The starting design was a 126-residue nanobody set against the strands and adjoining loops of azurin, a small bacterial copper protein.

Azurin sequence: MKIKLWLASTALAFSFNAFAGTCSFDIAVMDALKFSKPSITISKSKCDKVTINLMHIGKLPKTTMGHNWVLTKSTDVEAAALAGQMAGVASNFVLMGDKRIIASTKIIGGGESTSITFDTKMLMTGGGYTYFCSFPGHHYIMKGMFIVNP

Starting nanobody: AVQLQASGGGFVQPGGSLRLSCAASGFTFSKSVMGWFRQAPGKEREFVSAISRDGVFTYYADSVKGRFTISRDNSKNTVYLQMNSLRAEDTATYYCARDSGSEEFRLTNPADYAVWGQGTQVTVSS

Structure prediction before any mutation:
């Protein structure tokens, strides 16, 4: 006679830690109006956070060749850049509380580095996003595509 | 424990070459900017070179640009300094250092580096 045991185990599922995590990108800026890359591509399924590590490999000070990394929807670039210009250097040329800004770094000059980590939850796969420098006048040239894949 | 161990120093004649190595342990090496600094007797520690986390971007003091090359191998947790065309003024103790992990830091400022290796002596003399 065999009785089939009903096993009521509370499975504490140690779910596999998802490998989705922080995706990091090293980006250079320099004594010119350019980023080291024309685009950054992420996979939303792999990257729940993004870190941008910005390094100024030029020699000029931030007062004359300052750069930051500012992310917006592509349609918001000009409006965000102009609002940042009006906000001035004390705010790193980014308007405090500007809802168009997805992420931004401080302004850096030659021999400086800065970083930002931001959540990707609000980004849409296939959405149009642009990163740019908001130092006055730089956004016309100094920009790149931020591409969000599944 | 976080450790950096610099090696490869020695005596060399002017115009000679040396390659320094700095082995790292106890932290995620690939997530750190690495730097080389040097200190001659009676002088402050001065910046030599820095390298980005992925190894693609480098920064040099003007006094060494074109003669020294920084590189890294993230699979070996090691940063290197290839020193060519050595001069008497390159004589110093050479230190490797890891960034502080701050969101913002100055590549050339030793105060913005958190972990320092033991030095290795480089002596350039005829």
């Amino acid at each position: 006679m065999k009785i089939k045991l009903w096993l009521a185990s509370t499975a504490l599922a140690f779910s596999f830690n998802a490998f989705a995590g922080t995706c990091s990108f090293d980006i250079a800026v320099m004594d010119a109006l350019k980023f080291s890359k024309p685009s950054i591509t992420i996979s939303k399924s792999k990257c729940d956070k993004v870190t941008i590590n910005l390094m100024h490999i030029g020699k000029l000070p931030k007062t004359t060749m300052g750069h930051n990394w500012v992310l917006t929807k592509s349609t918001d670039v000009e409006a965000a850049a102009l609002a940042g210009q009006m906000a001035g250097v004390a705010s790193n040329f980014v308007l405090m509380g500007d809802k168009r800004i997805i992420a931004s770094t401080k302004i850096i000059g030659g021999g400086e580095s800065t970083s930002i980590t931001f959540d990707t939850k609000m980004l849409m796969t296939g959405g149009g996003y642009t990163y740019f420098c908001s130092f006055p006048g730089h956004h016309y040239i100094m920009k790149g595509m931020f591409i969000v894949n599944p | 424990a976080v450790q950096l161990q610099a090696s490869g120093g020695g005596f060399v004649q002017p115009g000679g070459s040396l390659r320094l190595s700095c082995a790292a342990s106890g932290f995620t090496f690939s997530k750190s900017v690495m730097g080389w600094f040097r200190q001659a007797p009676g002088k402050e520690r001065e910046f030599v070179s820095a390298i980005s986390r992925d190894g693609v971007f480098t920064y040099y003091a003007d006094s060494v640009k074109g003669r020294f090359t920084i590189s890294r191998d993230n699979s070996k947790n090691t940063v290197y300094l290839q020193m060519n065309s050595l001069r008497a003024e390159d004589t110093a103790t050479y230190y490797c250092a890891r960034d502080s992990g701050s969101e913002e830091f100055r590549l050339t400022n030793p105060a913005d580096y958190a972990v320092w290796g033991q030095g290795t002596q480089v002596t350039v003399s005829s």

Every structure and every effect on binding described here was computed, not measured. Residues are numbered sequentially along each chain, not by an antibody scheme.

The nanobody's CDR2 lay across azurin's Asp26 to Ala28, while its Val33, Ser52 and Leu107 gathered around the target's Met55. CDR3 paired its backbone with azurin's Gly111, Ser113 and Ser115, and framework residues Tyr60 and Asp62 held the target's Lys59.

## Step 1: L107I

Leu107 in CDR3 rested against azurin's Met55 and Gly111, sharing a backbone hydrogen bond with the glycine. With isoleucine, predicted binding was reduced, and the starting design remained the parent sequence. The variant could not be placed reliably, so it is only an inference that branching near the backbone fits poorly here.

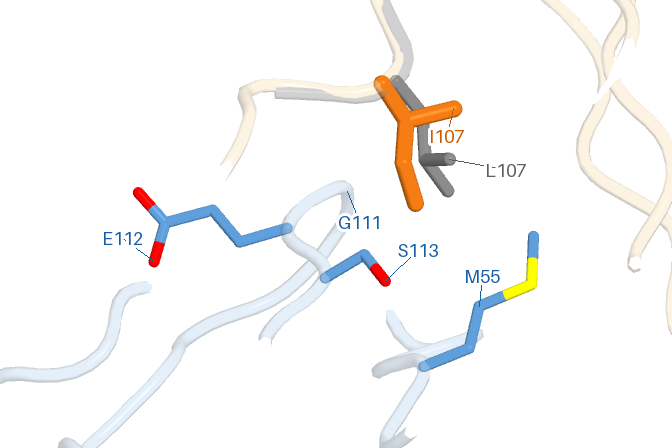
L107I beside azurin's Met55 and Gly111, with the old side chain gray, the new one orange and target residues blue. Throughout, dashed lines are the polar contacts of just the one model drawn; the discussion ignores those that don't recur across predictions.

## Step 2: R53T

Arg53 in CDR2 lay against the target's Asn53 and hydrogen-bonded through its backbone to Asp26. Threonine ranked far worse and was dropped. No trustworthy arrangement of the complex emerged; a short, branched side chain may fail to reach azurin's Asn53 or may distort the loop.

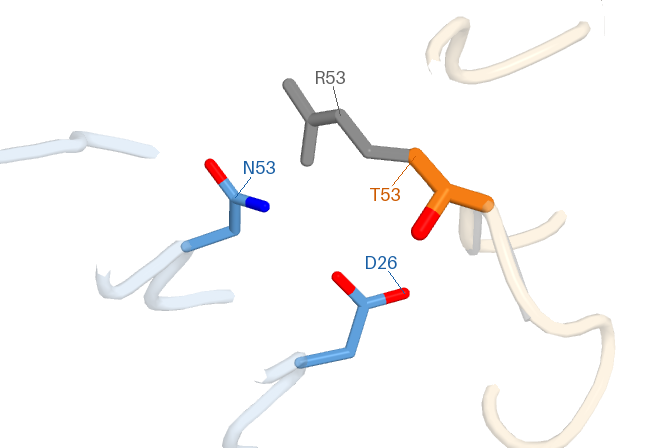
R53T, laid onto the earlier design's pose, near azurin's Asp26 and Asn53.

## Step 3: F105I

Phe105 in CDR3 leaned on azurin's Ser113 and paired with its backbone. Isoleucine was predicted to improve binding greatly and entered the parent sequence.

The backbone bond survived, but the packing on Ser113 disappeared, as did a hydrogen bond from the binder's Glu103 to the target's Ser115. These losses do not explain the gain. Possibly the bulky ring had hindered the pairing of the two chains.

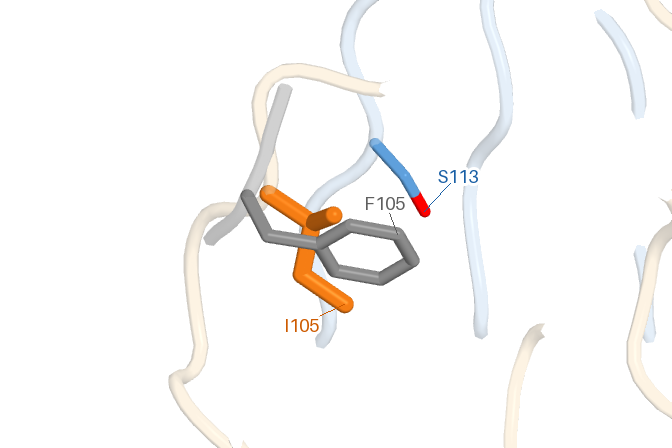
F105I next to azurin's Ser113.

## Step 4: S52V/F57M

In CDR2, Ser52 touched azurin's Met55, and Phe57 covered its Asp26, Ile27, Ala28 and Ser36. The pair of substitutions scored far below the parent sequence and was discarded. With no dependable pose and both made together, the damage cannot be assigned to either.

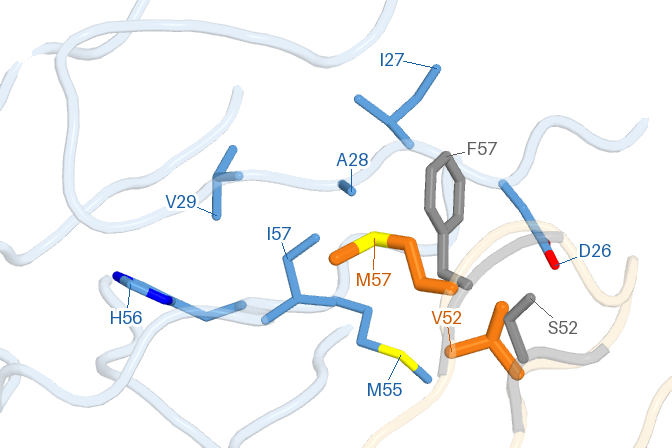
S52V/F57M, overlaid on the earlier design's pose, with azurin's Asp26 to Val29 and Met55 to Ile57.

## Step 5: R53H

Histidine replaced Arg53, the binder residue contacting azurin's Asp26 and Asn53. Predicted binding was essentially unchanged, and arginine stayed. Histidine preserved both contacts, although others shifted, with the binder's Glu104 trading the target's Lys106 for Lys62. Set beside threonine, this suggests that reach or shape matters more here than a full positive charge.

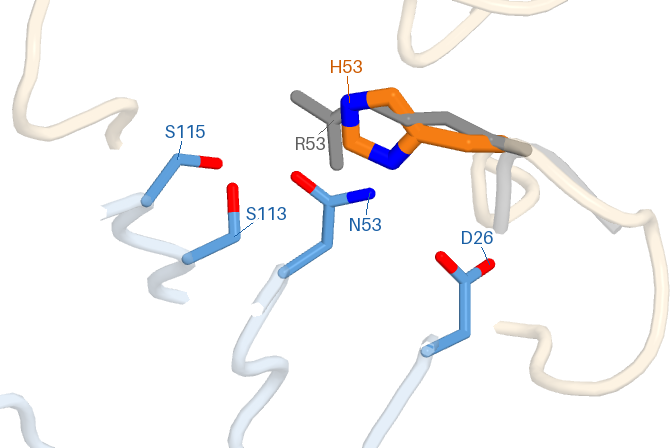
R53H with azurin's Asp26 and Asn53.

## Step 6: Y59L

Tyr59 in CDR2 lay against the target's Ile57, Lys59 and Gly111. Leucine ranked about level and was not adopted. It kept only the contact with Ile57, while the binder's Leu107 gained one with azurin's Ser113. A smaller hydrophobic group apparently sufficed.

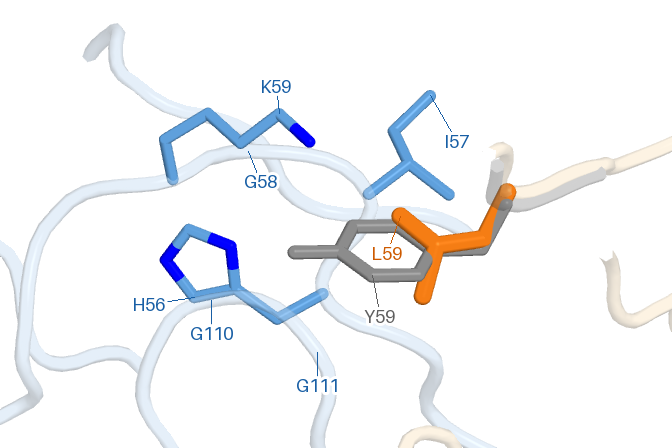
Y59L facing azurin's Ile57, Lys59 and Gly111.

## Step 7: E104Y

Glu104 in CDR3 formed a salt bridge with azurin's Lys106 and packed against it. The tyrosine variant scored far above the parent sequence, so E104Y was carried forward with F105I.

Tyr104 still touched Lys106, but also reached the target's Ile108 and Glu112, hydrogen-bonding to the latter. A ring that covers more surface and ends in a hydroxyl probably offered more than an exposed salt bridge, which competes with water.

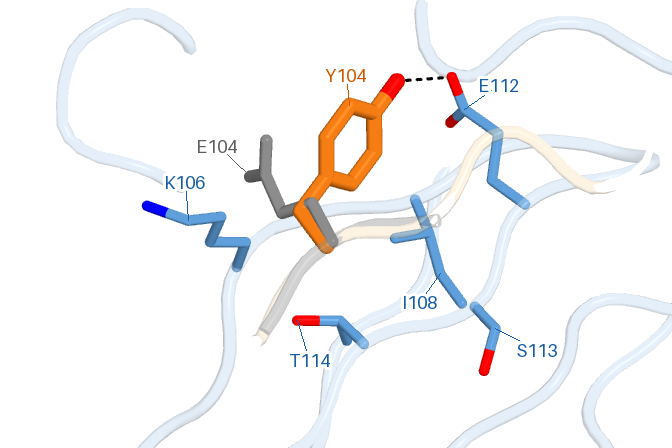
E104Y among azurin's Lys106, Ile108 and Glu112.

## Step 8: D54S

Asp54 in CDR2 touched azurin's Asp26 and bonded to it through the backbone, bringing two negative charges close. Serine left predicted binding about where it was and was not kept.

It retained those contacts without the like charge, and both it and the binder's Ser52 gained hydrogen bonds to Asp26. Meanwhile the binder's Val33 lost touch with the target's Met55, which may have offset the better local chemistry.

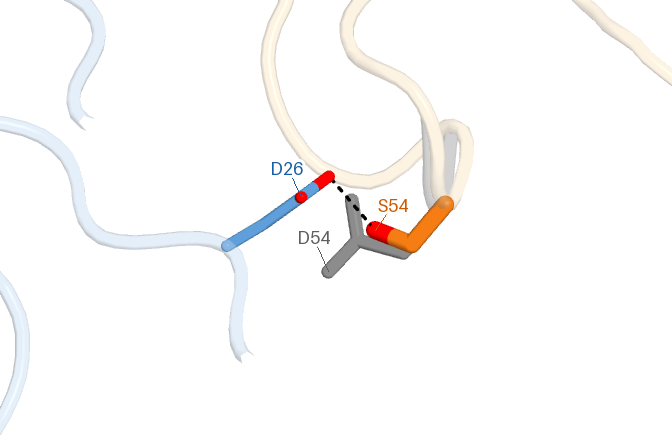
D54S beside azurin's Asp26.

## Step 9: I105N

The binder's Ile105 engaged azurin only through its backbone bond with Ser113. Asparagine scored about the same, and isoleucine remained. The bond persisted, and the tolerance of a polar side chain suggests that the earlier gain came from removing phenylalanine more than from adding isoleucine.

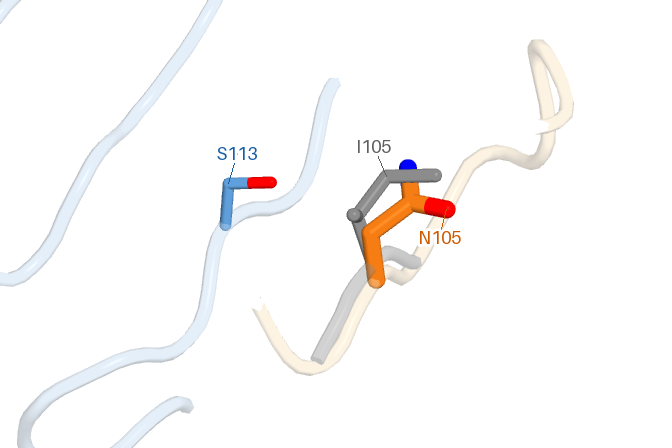
I105N next to azurin's Ser113.

## Step 10: Y59K

Lysine took the place of Tyr59, whose ring met azurin's Ile57, Lys59 and Gly111. Predicted binding was sharply reduced, so tyrosine stayed.

The lysine hydrogen-bonded to the backbone of the target's Gly58 but made none of the former packing, and the binder's Lys65 now sat near azurin's Lys59. Since leucine had been tolerated, lost hydrophobic contact with Ile57 and crowding of positive charges are plausible causes.

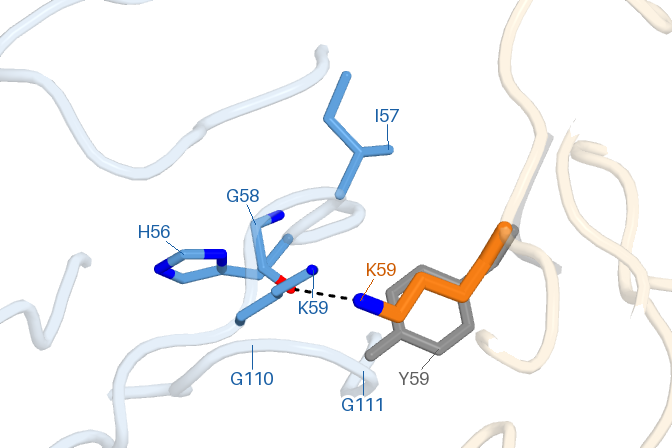
Y59K near azurin's Ile57, Gly58 and Lys59.

## Step 11: Y59L/T108N

Leucine again replaced Tyr59 over azurin's Ile57, Lys59 and Gly111, while asparagine replaced Thr108, a CDR3 residue that only grazed Gly111. The variant ranked alongside the parent sequence, which was retained. Leu59 touched Ile57 and Gly111, and Asn108 stayed marginal, consistent with hydrophobic contact mattering at binder position 59 and position 108 contributing little.

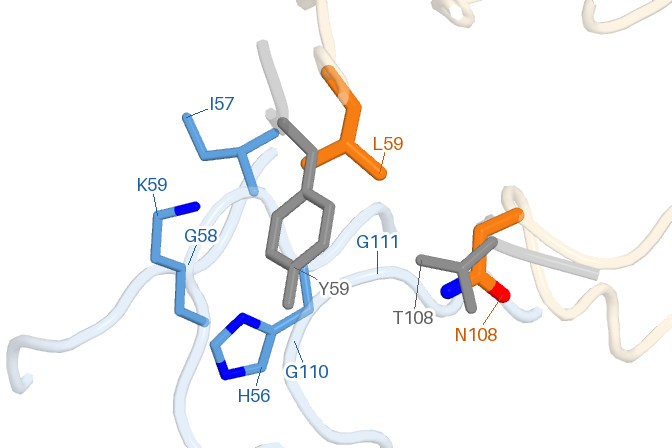
Y59L/T108N with azurin's Ile57, Lys59 and Gly111.

## Step 12: D54K/F57A

The binder's Asp54 sat against azurin's Asp26, and Phe57 spanned that residue, Ile27, Ala28 and Ser36. Together the substitutions made no appreciable difference to predicted binding, and neither was kept.

Lys54 held on to Asp26 and reached the target's Ser24, bonding to its backbone, while Ala57 touched Ala28 and Met55. The binder's Ser52 and Gly55 added hydrogen bonds to Asp26. These polar contacts may have compensated for the missing ring.

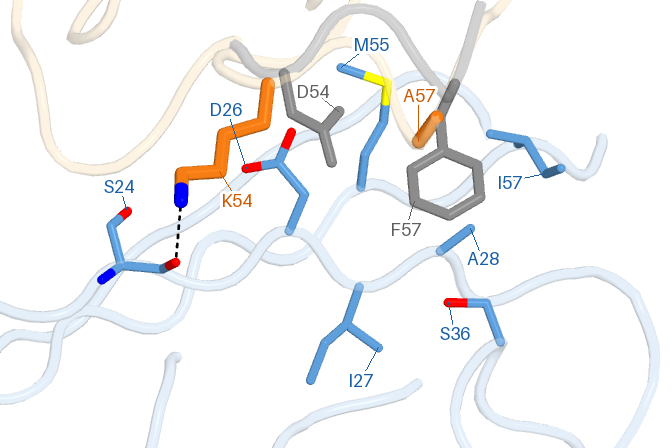
D54K/F57A around azurin's Ser24, Asp26, Ala28 and Met55.

## Step 13: F57I

Phe57, lying over the target's Asp26 to Ala28 and Ser36, was now changed alone. Isoleucine scored level with the parent sequence and did not displace it. It covered the same strand but exchanged Ser36 for Met55, as the binder's Ser52 moved its contact from Met55 to Asp26. An aromatic ring therefore seemed dispensable here.

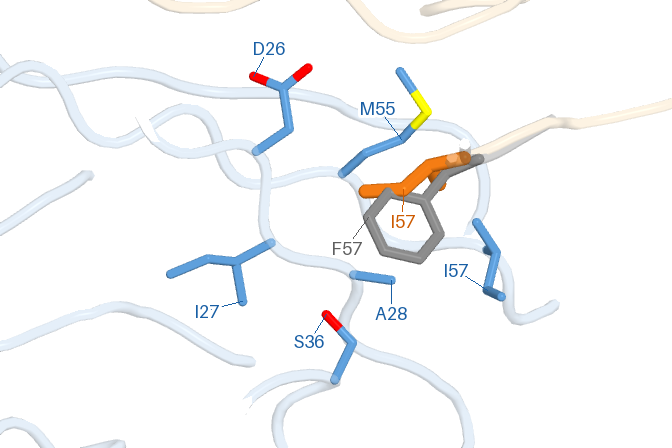
F57I over azurin's Asp26 to Ala28, Ser36 and Met55.

## Step 14: V33I/F57Y

Val33 in CDR1 touched azurin's Met55, and Phe57 still covered Asp26 to Ala28 and Ser36. Predicted binding was improved, and both substitutions joined the parent sequence.

Ile33 stayed on Met55, while Tyr57 kept the ring's contacts and added a hydrogen bond to Ser36. That bond, a fuller fit against the methionine, or both could be responsible, as neither substitution was tested alone.

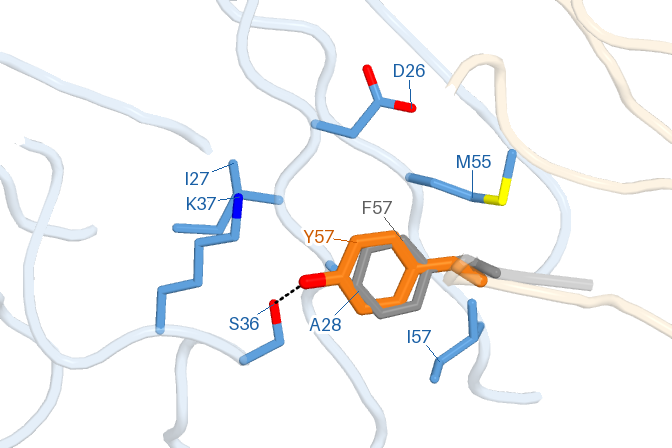
F57Y with azurin's Asp26 to Ala28 and Ser36.

## Step 15: I33P/R53K

The binder's Ile33 rested on azurin's Met55, and its Arg53 contacted Asp26 and Asn53. This pair was predicted to impair binding severely and was rejected.

Pro33 made no stable contact with the target, and the binder's Ser52 also came away from Met55. Lys53 kept arginine's contacts and added hydrogen bonds to azurin's Ser24 and Asn53. Proline is thus the likelier cause, though the two were not separated.

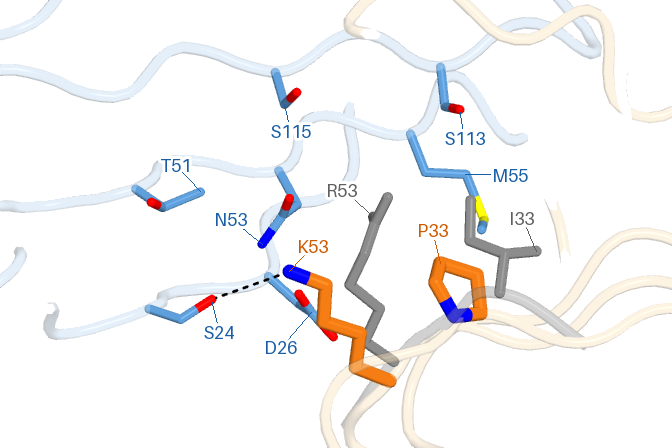
I33P/R53K near azurin's Ser24, Asp26, Asn53 and Met55.

## The resulting design

The best design, from step 14, carried V33I/F57Y/E104Y/F105I. It ranked far better than the start, and its interface was predicted with confidence.

Final sequence: AVQLQASGGGFVQPGGSLRLSCAASGFTFSKSIMGWFRQAPGKEREFVSAISRDGVYTYYADSVKGRFTISRDNSKNTVYLQMNSLRAEDTATYYCARDSGSEYIRLTNPADYAVWGQGTQVTVSS

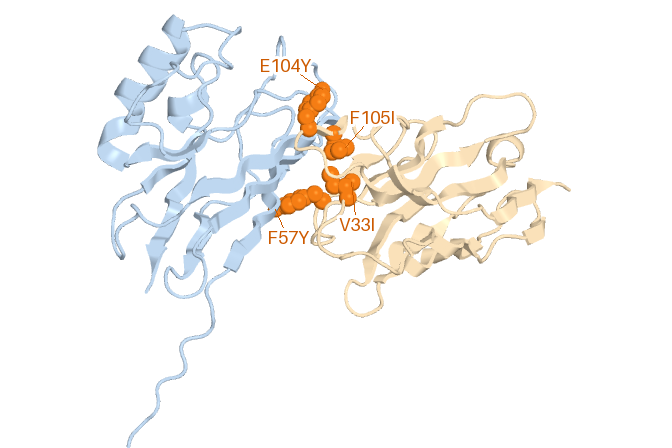
The whole final complex, with azurin pale blue, the nanobody pale orange and the side chains that differ from the start as orange spheres.

## What azurin wants from a binder

The predictions favor a CDR3 that pairs its backbone with azurin's Gly111, Ser113 and Ser115. Along that loop they prefer tyrosine at 104, reaching the target's Ile108 and Glu112, a side chain smaller than phenylalanine at 105, and leucine over isoleucine at 107.

Elsewhere they favor keeping azurin's Met55 covered by binder positions 33, 52 and 107, and its Ile57 by tyrosine or leucine at 59. Arginine or histidine suited binder position 53. Positions 54 and 57 were more permissive, with Tyr57 ranking best in combination with Ile33.

In the binder, they argue against threonine at 53, lysine at 59, and the pairs S52V/F57M and I33P/R53K. Extra hydrogen bonds alone did not reliably improve predicted binding where packing was lost.